The starting design is a 125-residue nanobody (VHH) that sits against a bacterial endonuclease, with its CDR3 lying along a target strand and reaching across to a neighbouring helix. All structures and binding outcomes here are computer predictions based on a model's assessment of the interface, not measurements.

Target sequence: MWFCYIVKCSDSSYYVGITKDLESRVSEHNAGYGSAYTAARRPVRLLWYEEHETRSSATKREGQIKRWRRAQKETLIAERSHSPV

Starting nanobody: QVQLVESGGGVVQPGRSLRLSCAASGSDFYISRMGWYRQAPGKQRELVASIKSSDGKINYADSVKGRFTISRDNSKNTMYLQMNSLKPEDTAVYYCYARALVLNSEGEFVFEDYWGQGTQVTVSS

Folding the sequences together gives this model.
Amino acid sequence: MWFCYIVKCSDSSYYVGITKDLESRVSEHNAGYGSAYTAARRPVRLLWYEEHETRSSATKREGQIKRWRRAQKETLIAERSHSPV
Amino acid sequence: QVQLVESGGGVVQPGRSLRLSCAASGSDFYISRMGWYRQAPGKQRELVASIKSSDGKINYADSVKGRFTISRDNSKNTMYLQMNSLKPEDTAVYYCYARALVLNSEGEFVFEDYWGQGTQVTVSS
């Protein structure tokens, strides 16, 4: 199982990535070991994810989303429902 | 907002078997890890078995290896513990555990720990 995901950085920018383990990856970002971009913009918060059976499928989705304008990313994030915890 | 419901506990004689089930339900969740813990009277809660969703890695307590088998049906978010060759020292309350990614009221996905209410397993002659 692979994931494509979007985090929101402390400066309100979005970072798009892929991983096999969402918890470990978000923890890496917040510890400063995820990428130079997110390390400078901590904390990051997970806003969206999508399951993919293959790395190839996740990678294609990542590339597609990375090229989107901010408004398109925000539309994707808003389309999911959520409930109070 | 994940609810865990255990079933399958009971009273059995030594050497017999039981199968525990734990069904997870809720909205907008992904389970990263599920497991069984147990607590005998006067003892601390201890891990019995766990399974990680990302790689399927299973861990067992040494005291149950070869006798207990954990399995998971991801399509139903249900976990099972097959307990064979039961011994009096297996007597405990067995708790379902899940670590889940859930959507909070701020619109963010966060990892949370969830516990069932427990099911009693008693092994006695």
């Amino acid at each position: 199982m692979w994931f494509c995901y979007i985090v929101k950085c402390s400066d309100s920018s979005y970072y798009v990535g892929i991983t096999k383990d969402l918890e470990s990856r978000v923890s890496e970002h917040n510890a400063g070991y995820g990428s130079a971009y997110t390390a400078a913009r901590r904390p990051v918060r997970l806003l969206w994810y999508e399951e993919h059976e293959t790395r190839s499928s996740a990678t294609k989705r990542e590339g597609q989303i990375k090229r989107w304008r901010r408004a398109q990313k925000e539309t994707l994030i808003a389309e999911r429902s959520h409930s109070p915890v | 907002q994940v609810q865990l419901v255990e079933s399958g506990g009971g009273v059995v004689q030594p050497g017999r078997s039981l199968r525990l089930s734990c069904a997870a339900s809720g909205s907008d969740f992904y389970i990263s890890r599920m497991g069984w813990y147990r607590q005998a009277p006067g003892k601390q809660r201890e891990l019995v078995a766990s399974i990680k969703s990302s790689d399927g890695k299973i861990n067992y307590a040494d005291s149950v290896k070869g006798r207990f088998t954990i399995s998971r049906d991801n399509s139903k978010n249900t976990m099972y513990l097959q307990m064979n060759s039961l011994k009096p020292e297996d007597t405990a309350v067995y708790y379902c555990y899940a670590r889940a990614l859930v959507l909070n009221s701020e619109g963010e996905f966060v990892f949370e720990d969830y516990w069932g209410q427990g099911t009693q397993v008693t092994v006695s002659s």

Numbering runs sequentially along each chain, not by an antibody scheme. In CDR3, Phe109 rests against the target's Leu46, Leu47, Trp48, Tyr49 and Arg80, while Leu101 and Phe111 add hydrophobic contacts. Tyr30 in CDR1 meets the target's Phe3 and Tyr49. The binder's Lys52, Arg99 and Glu108 form salt bridges with the target's Asp21, Glu23 and Arg45, respectively. Each step makes one swap in the parent, the best binder so far.

Swapping Phe109 to Leu leaves the prediction about level. Leucine reaches the same target residues, although the backbone hydrogen bond with the target's Leu46 and the salt bridge from the binder's Glu108 are lost. A smaller hydrophobic side chain appears sufficient here. The parent stays, as it does after any tie.

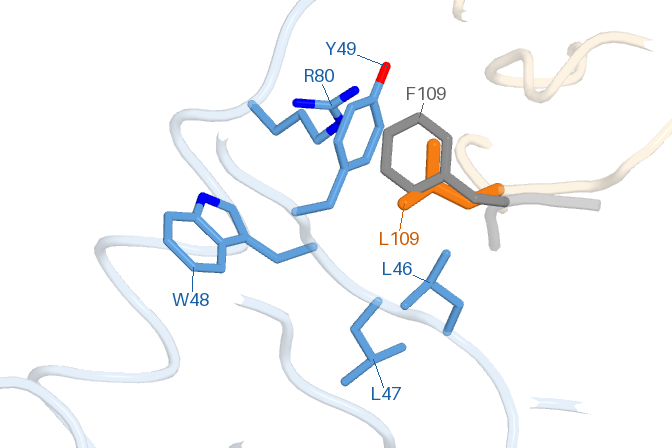
Phe109 to Leu, with the old side chain in gray, the new one in orange, and the target's Leu46 through Tyr49 and Arg80 in blue. The close-ups each come from a single predicted structure, whose polar contacts are dashed; only those that persist from model to model count as bonds in the text.

Next door, Glu108 to Ala is neither favored nor disfavored by the calculation. Alanine gives up the salt bridge and packing with the target's Arg45 and only grazes the strand. That charge pair seems dispensable, perhaps because water competes for both partners.

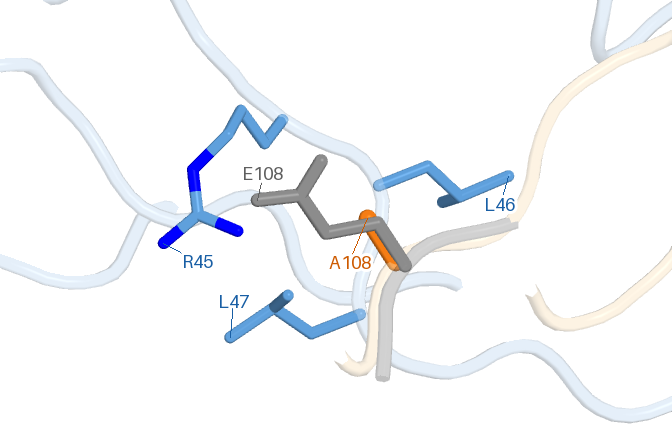
Glu108 to Ala beside the target's Arg45, Leu46 and Leu47.

In CDR1, Ser27 to Leu is about as likely to bind as the parent, by the model. Neither side chain keeps in contact with the target, so the added hydrophobic surface goes unused.

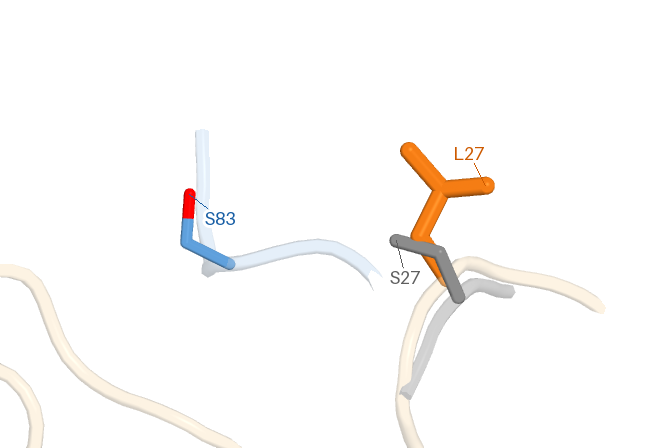
Ser27 to Leu, shown with the target's Ser83.

Ser54 to Tyr, in CDR2, comes out behind in the prediction. Serine sits against the target's Asp21. Tyrosine also reaches the adjacent Lys20, but the binder's Lys52 loses its salt bridge to Asp21. The bulky ring may disturb a pairing worth more than the extra contact.

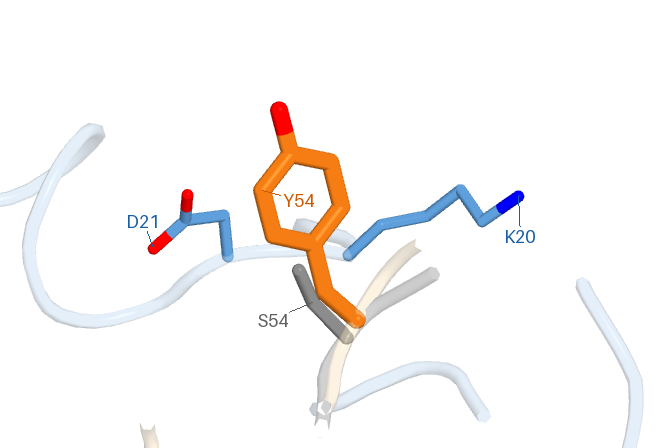
Ser54 to Tyr beside the target's Lys20 and Asp21.

With Leu103 to Ser, in CDR3, predicted binding hardly moves. Leucine only brushes the target's Arg80 in this parent, so little is lost when the small, polar serine falls out of reach.

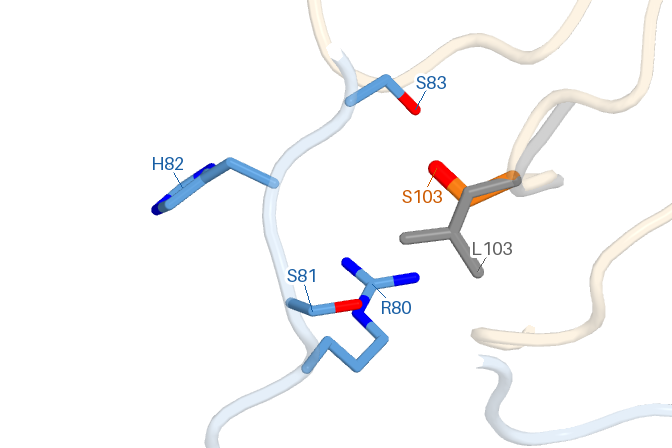
Leu103 to Ser, with the target's Arg80 through Ser83.

Asp28 to Asn, in CDR1, comes out even in the prediction. Removing the charge trades glancing contact with the target's Ser81 and Ser83 for equally faint contact with its His82 and Pro84.

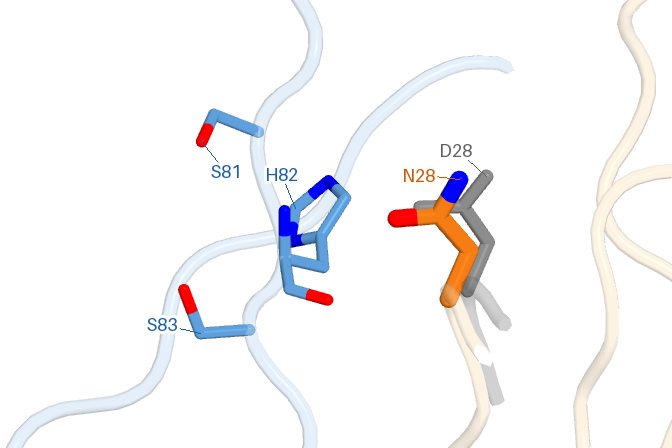
Asp28 to Asn, with the target's Ser81, His82 and Ser83.

Leu103 to Asn is expected to bind about as well as the parent. The amide skims the target's Arg80 just as leucine does, suggesting that so loose a contact is indifferent to polarity.

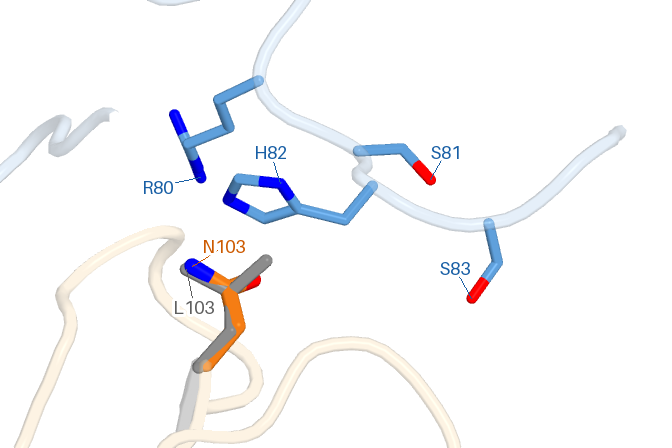
Leu103 to Asn, with the target's Arg80 through Ser83.

Phe111 to Tyr, in CDR3, is strongly disfavored by the calculation. Phenylalanine lies against Leu22 and Glu23 of the target helix. Tyrosine stays on Glu23 and hydrogen-bonds to its backbone, but leaves Leu22. Accommodating the hydroxyl probably pulls the ring off a hydrophobic contact that the new bond cannot replace.

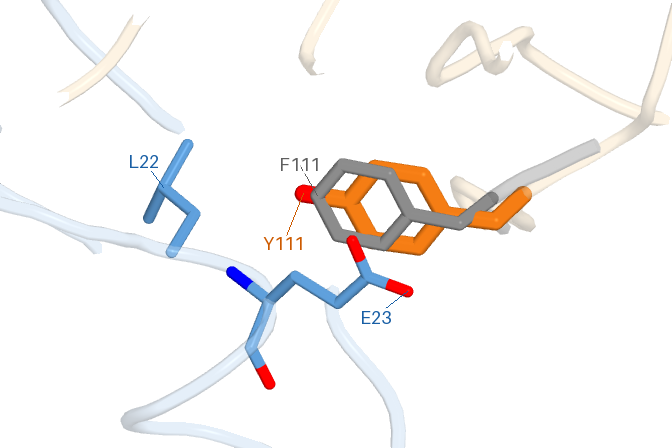
Phe111 to Tyr beside the target's Leu22 and Glu23.

Leu101 to Tyr, also in CDR3, is predicted to bind far more weakly. Leucine fits against the target's Leu46 and Tyr49, whereas with tyrosine the model cannot place the binder reliably. The ring may be too large or too polar for the space, though there are no dependable new contacts to show which.

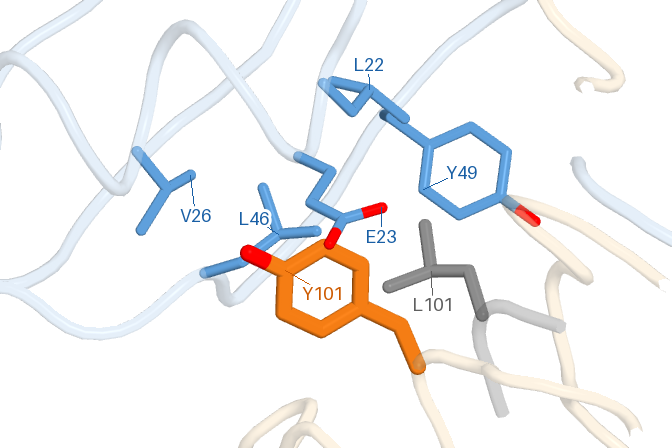
Leu101 to Tyr, with the target's Leu22, Glu23, Val26, Leu46 and Tyr49.

Changing Phe109 to Asn makes the design much less likely to bind, by the model. Asparagine hydrogen-bonds to the backbone of the target's Leu46 and Leu47, but the ring's broad packing shrinks to Leu46 alone. Since leucine is tolerated here, lost hydrophobic coverage is the likely cost.

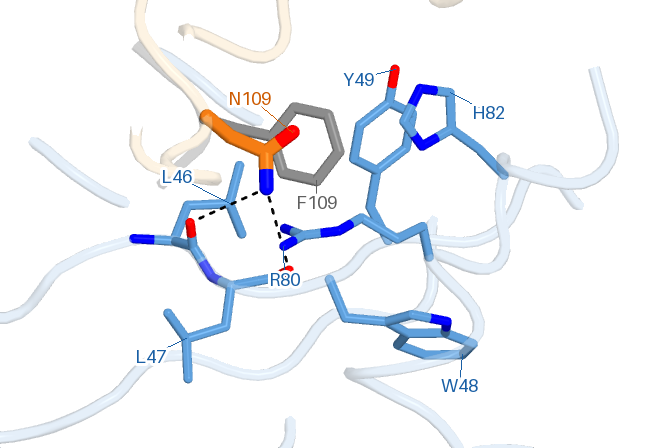
Phe109 to Asn, with the target's Leu46 through Tyr49, Arg80 and His82.

Val102 to Met, in CDR3, makes no real difference to the prediction. Neither residue engages the target steadily, and a new contact between the binder's Phe109 and the target's His82 brings no evident benefit.

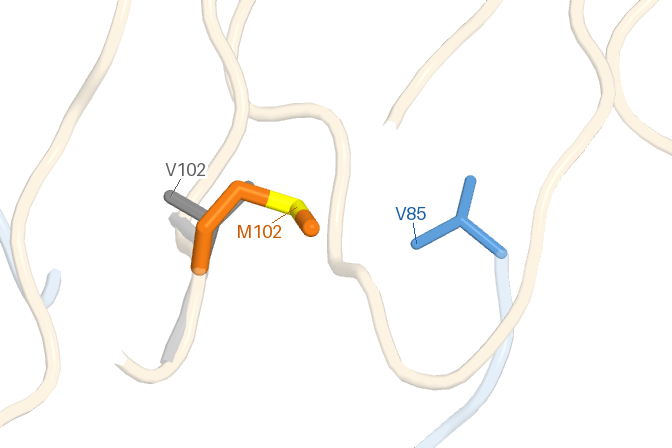
Val102 to Met, shown with the target's Val85.

Val102 to Lys comes out ahead in the prediction. Lysine, like valine, has no lasting target partner, so the contacts do not explain the gain. Given the tie with methionine, charge may matter more than length. Lys102 is carried forward in the new parent.

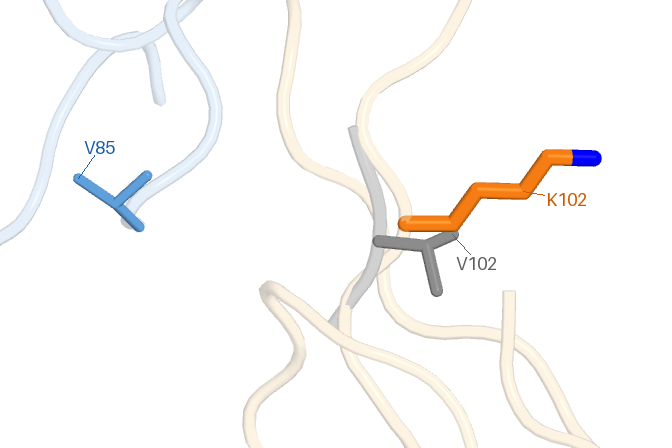
Val102 to Lys, shown with the target's Val85.

On that parent, Leu103 to Ala is expected to be a weaker binder. Leucine now rests against the target's Arg80, and alanine is too short to keep the contact. Serine and asparagine may have been tolerated earlier because that contact was then only marginal.

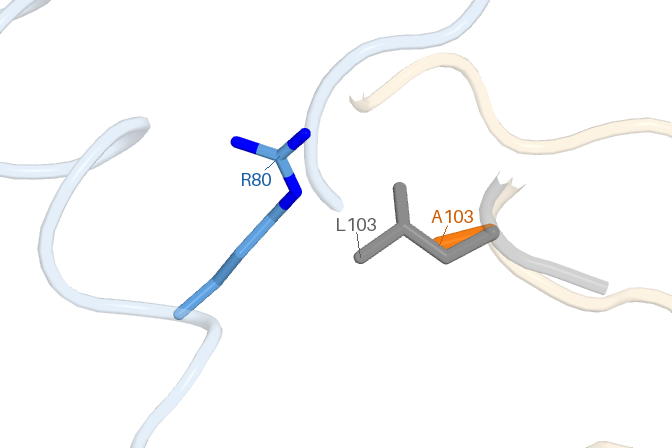
Leu103 to Ala, with the target's Arg80.

The calculation disfavors Phe111 to Ser. Serine hydrogen-bonds to the target's Glu23 but gives up the ring's packing on the helix. The binder's Leu101 moves from the target's Leu46 and Tyr49 to its Leu22 and Glu23, as if filling the vacancy, and Phe109 loses the target's Trp48. As with tyrosine, a hydrogen bond seems a poor trade for nonpolar contact.

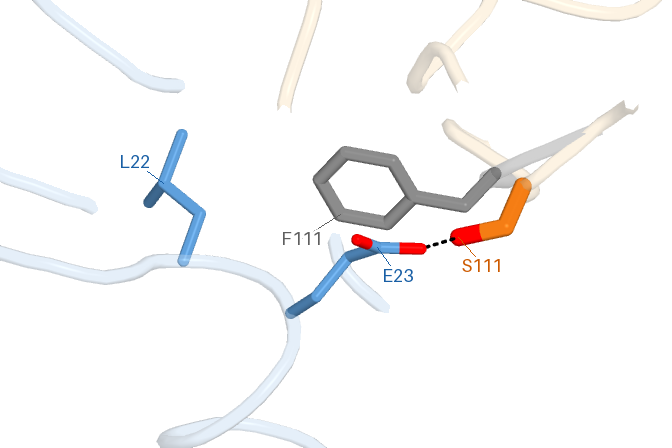
Phe111 to Ser beside the target's Leu22 and Glu23.

Asp28 to Val is predicted to bind more tightly. Neither residue holds a target contact in this background, leaving the cause unclear. Asparagine made no difference on the earlier parent, so charge removal alone may not account for it, and valine's branched side chain might influence the shape of CDR1. Val28 joins Lys102 in the parent.

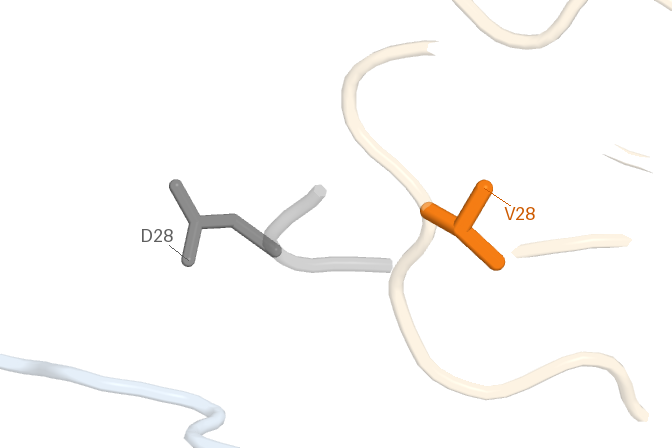
Asp28 to Val, with the old binder laid onto the new pose and no target residue near enough to draw.

Ser32 to Leu, in CDR1, comes out far behind in the prediction. Serine hydrogen-bonds to the target's Glu23, which leucine merely grazes. CDR1 gains backbone hydrogen bonds to the target's Ser83 and Val85, and its bond to the target's Tyr49 passes from Tyr30 to Phe29, while the binder's Ser54 lets go of the target's Asp21. A bulky nonpolar group appears ill suited to this acidic patch.

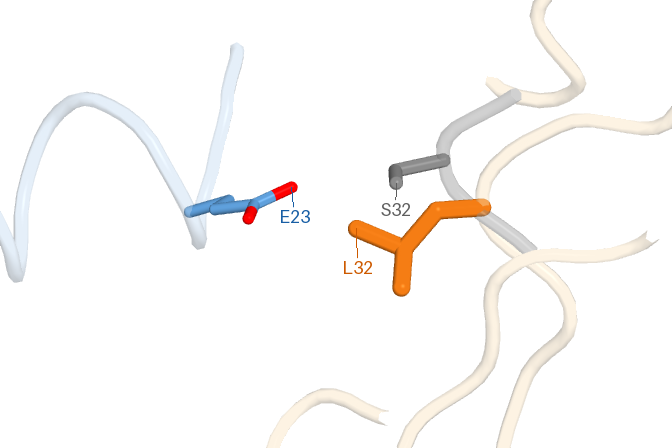
Ser32 to Leu beside the target's Glu23.

Phe109 to Gly is expected to be a much weaker binder. The backbone hydrogen bond with the target's Leu46 survives, but all the ring's packing disappears and the pose shifts. CDR1 finds new contacts, while the binder's Tyr30 loses its hydrogen bond to the target's Tyr49 and Leu101 loses its packing there. The side chain, more than the backbone bond, seems to anchor the loop.

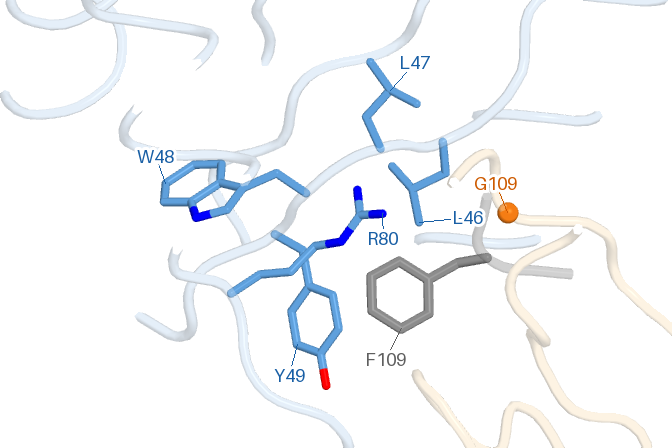
Phe109 to Gly, with the target's Leu46 through Tyr49 and Arg80.

The best design overall carries two swaps, Val102 to Lys and Asp28 to Val. It comes out ahead of the start in the prediction, with a confidently modelled interface.

Final nanobody: QVQLVESGGGVVQPGRSLRLSCAASGSVFYISRMGWYRQAPGKQRELVASIKSSDGKINYADSVKGRFTISRDNSKNTMYLQMNSLKPEDTAVYYCYARALKLNSEGEFVFEDYWGQGTQVTVSS

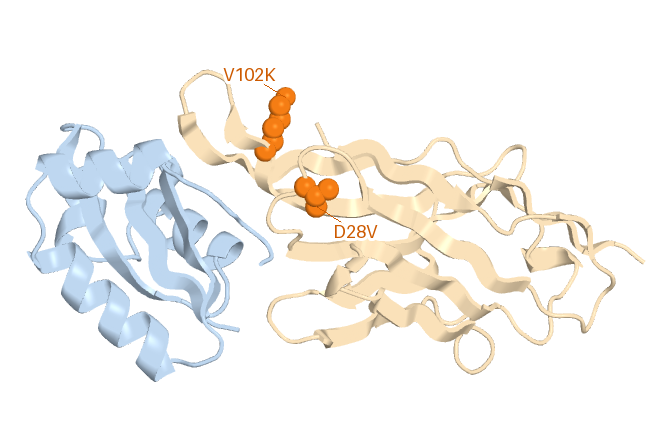
The whole final complex, with the target in pale blue, the binder in pale orange, and its Val28 and Lys102 side chains as orange spheres.

Against this target, the predictions favor a hydrophobic CDR3 core: phenylalanine or leucine at 109 to cover the target's Leu46 through Tyr49 and Arg80, leucine at 101 against its Leu46 and Tyr49, and phenylalanine at 111 on the helix around its Glu23. Leucine at 103 is worth keeping once it rests on the target's Arg80. Facing the target's acidic Asp21 and Glu23, the favored design has small, polar serines at 54 and 32 and retains the salt bridges from Lys52 and Arg99, though no step swaps those two. The bridge from the binder's Glu108 appears optional, and away from direct contact the calculation prefers lysine at 102 and valine at 28. The predictions argue against polar replacements at 109 or 111, even ones that add hydrogen bonds, and against glycine at 109, tyrosine at 101 and bulky side chains at 32 or 54.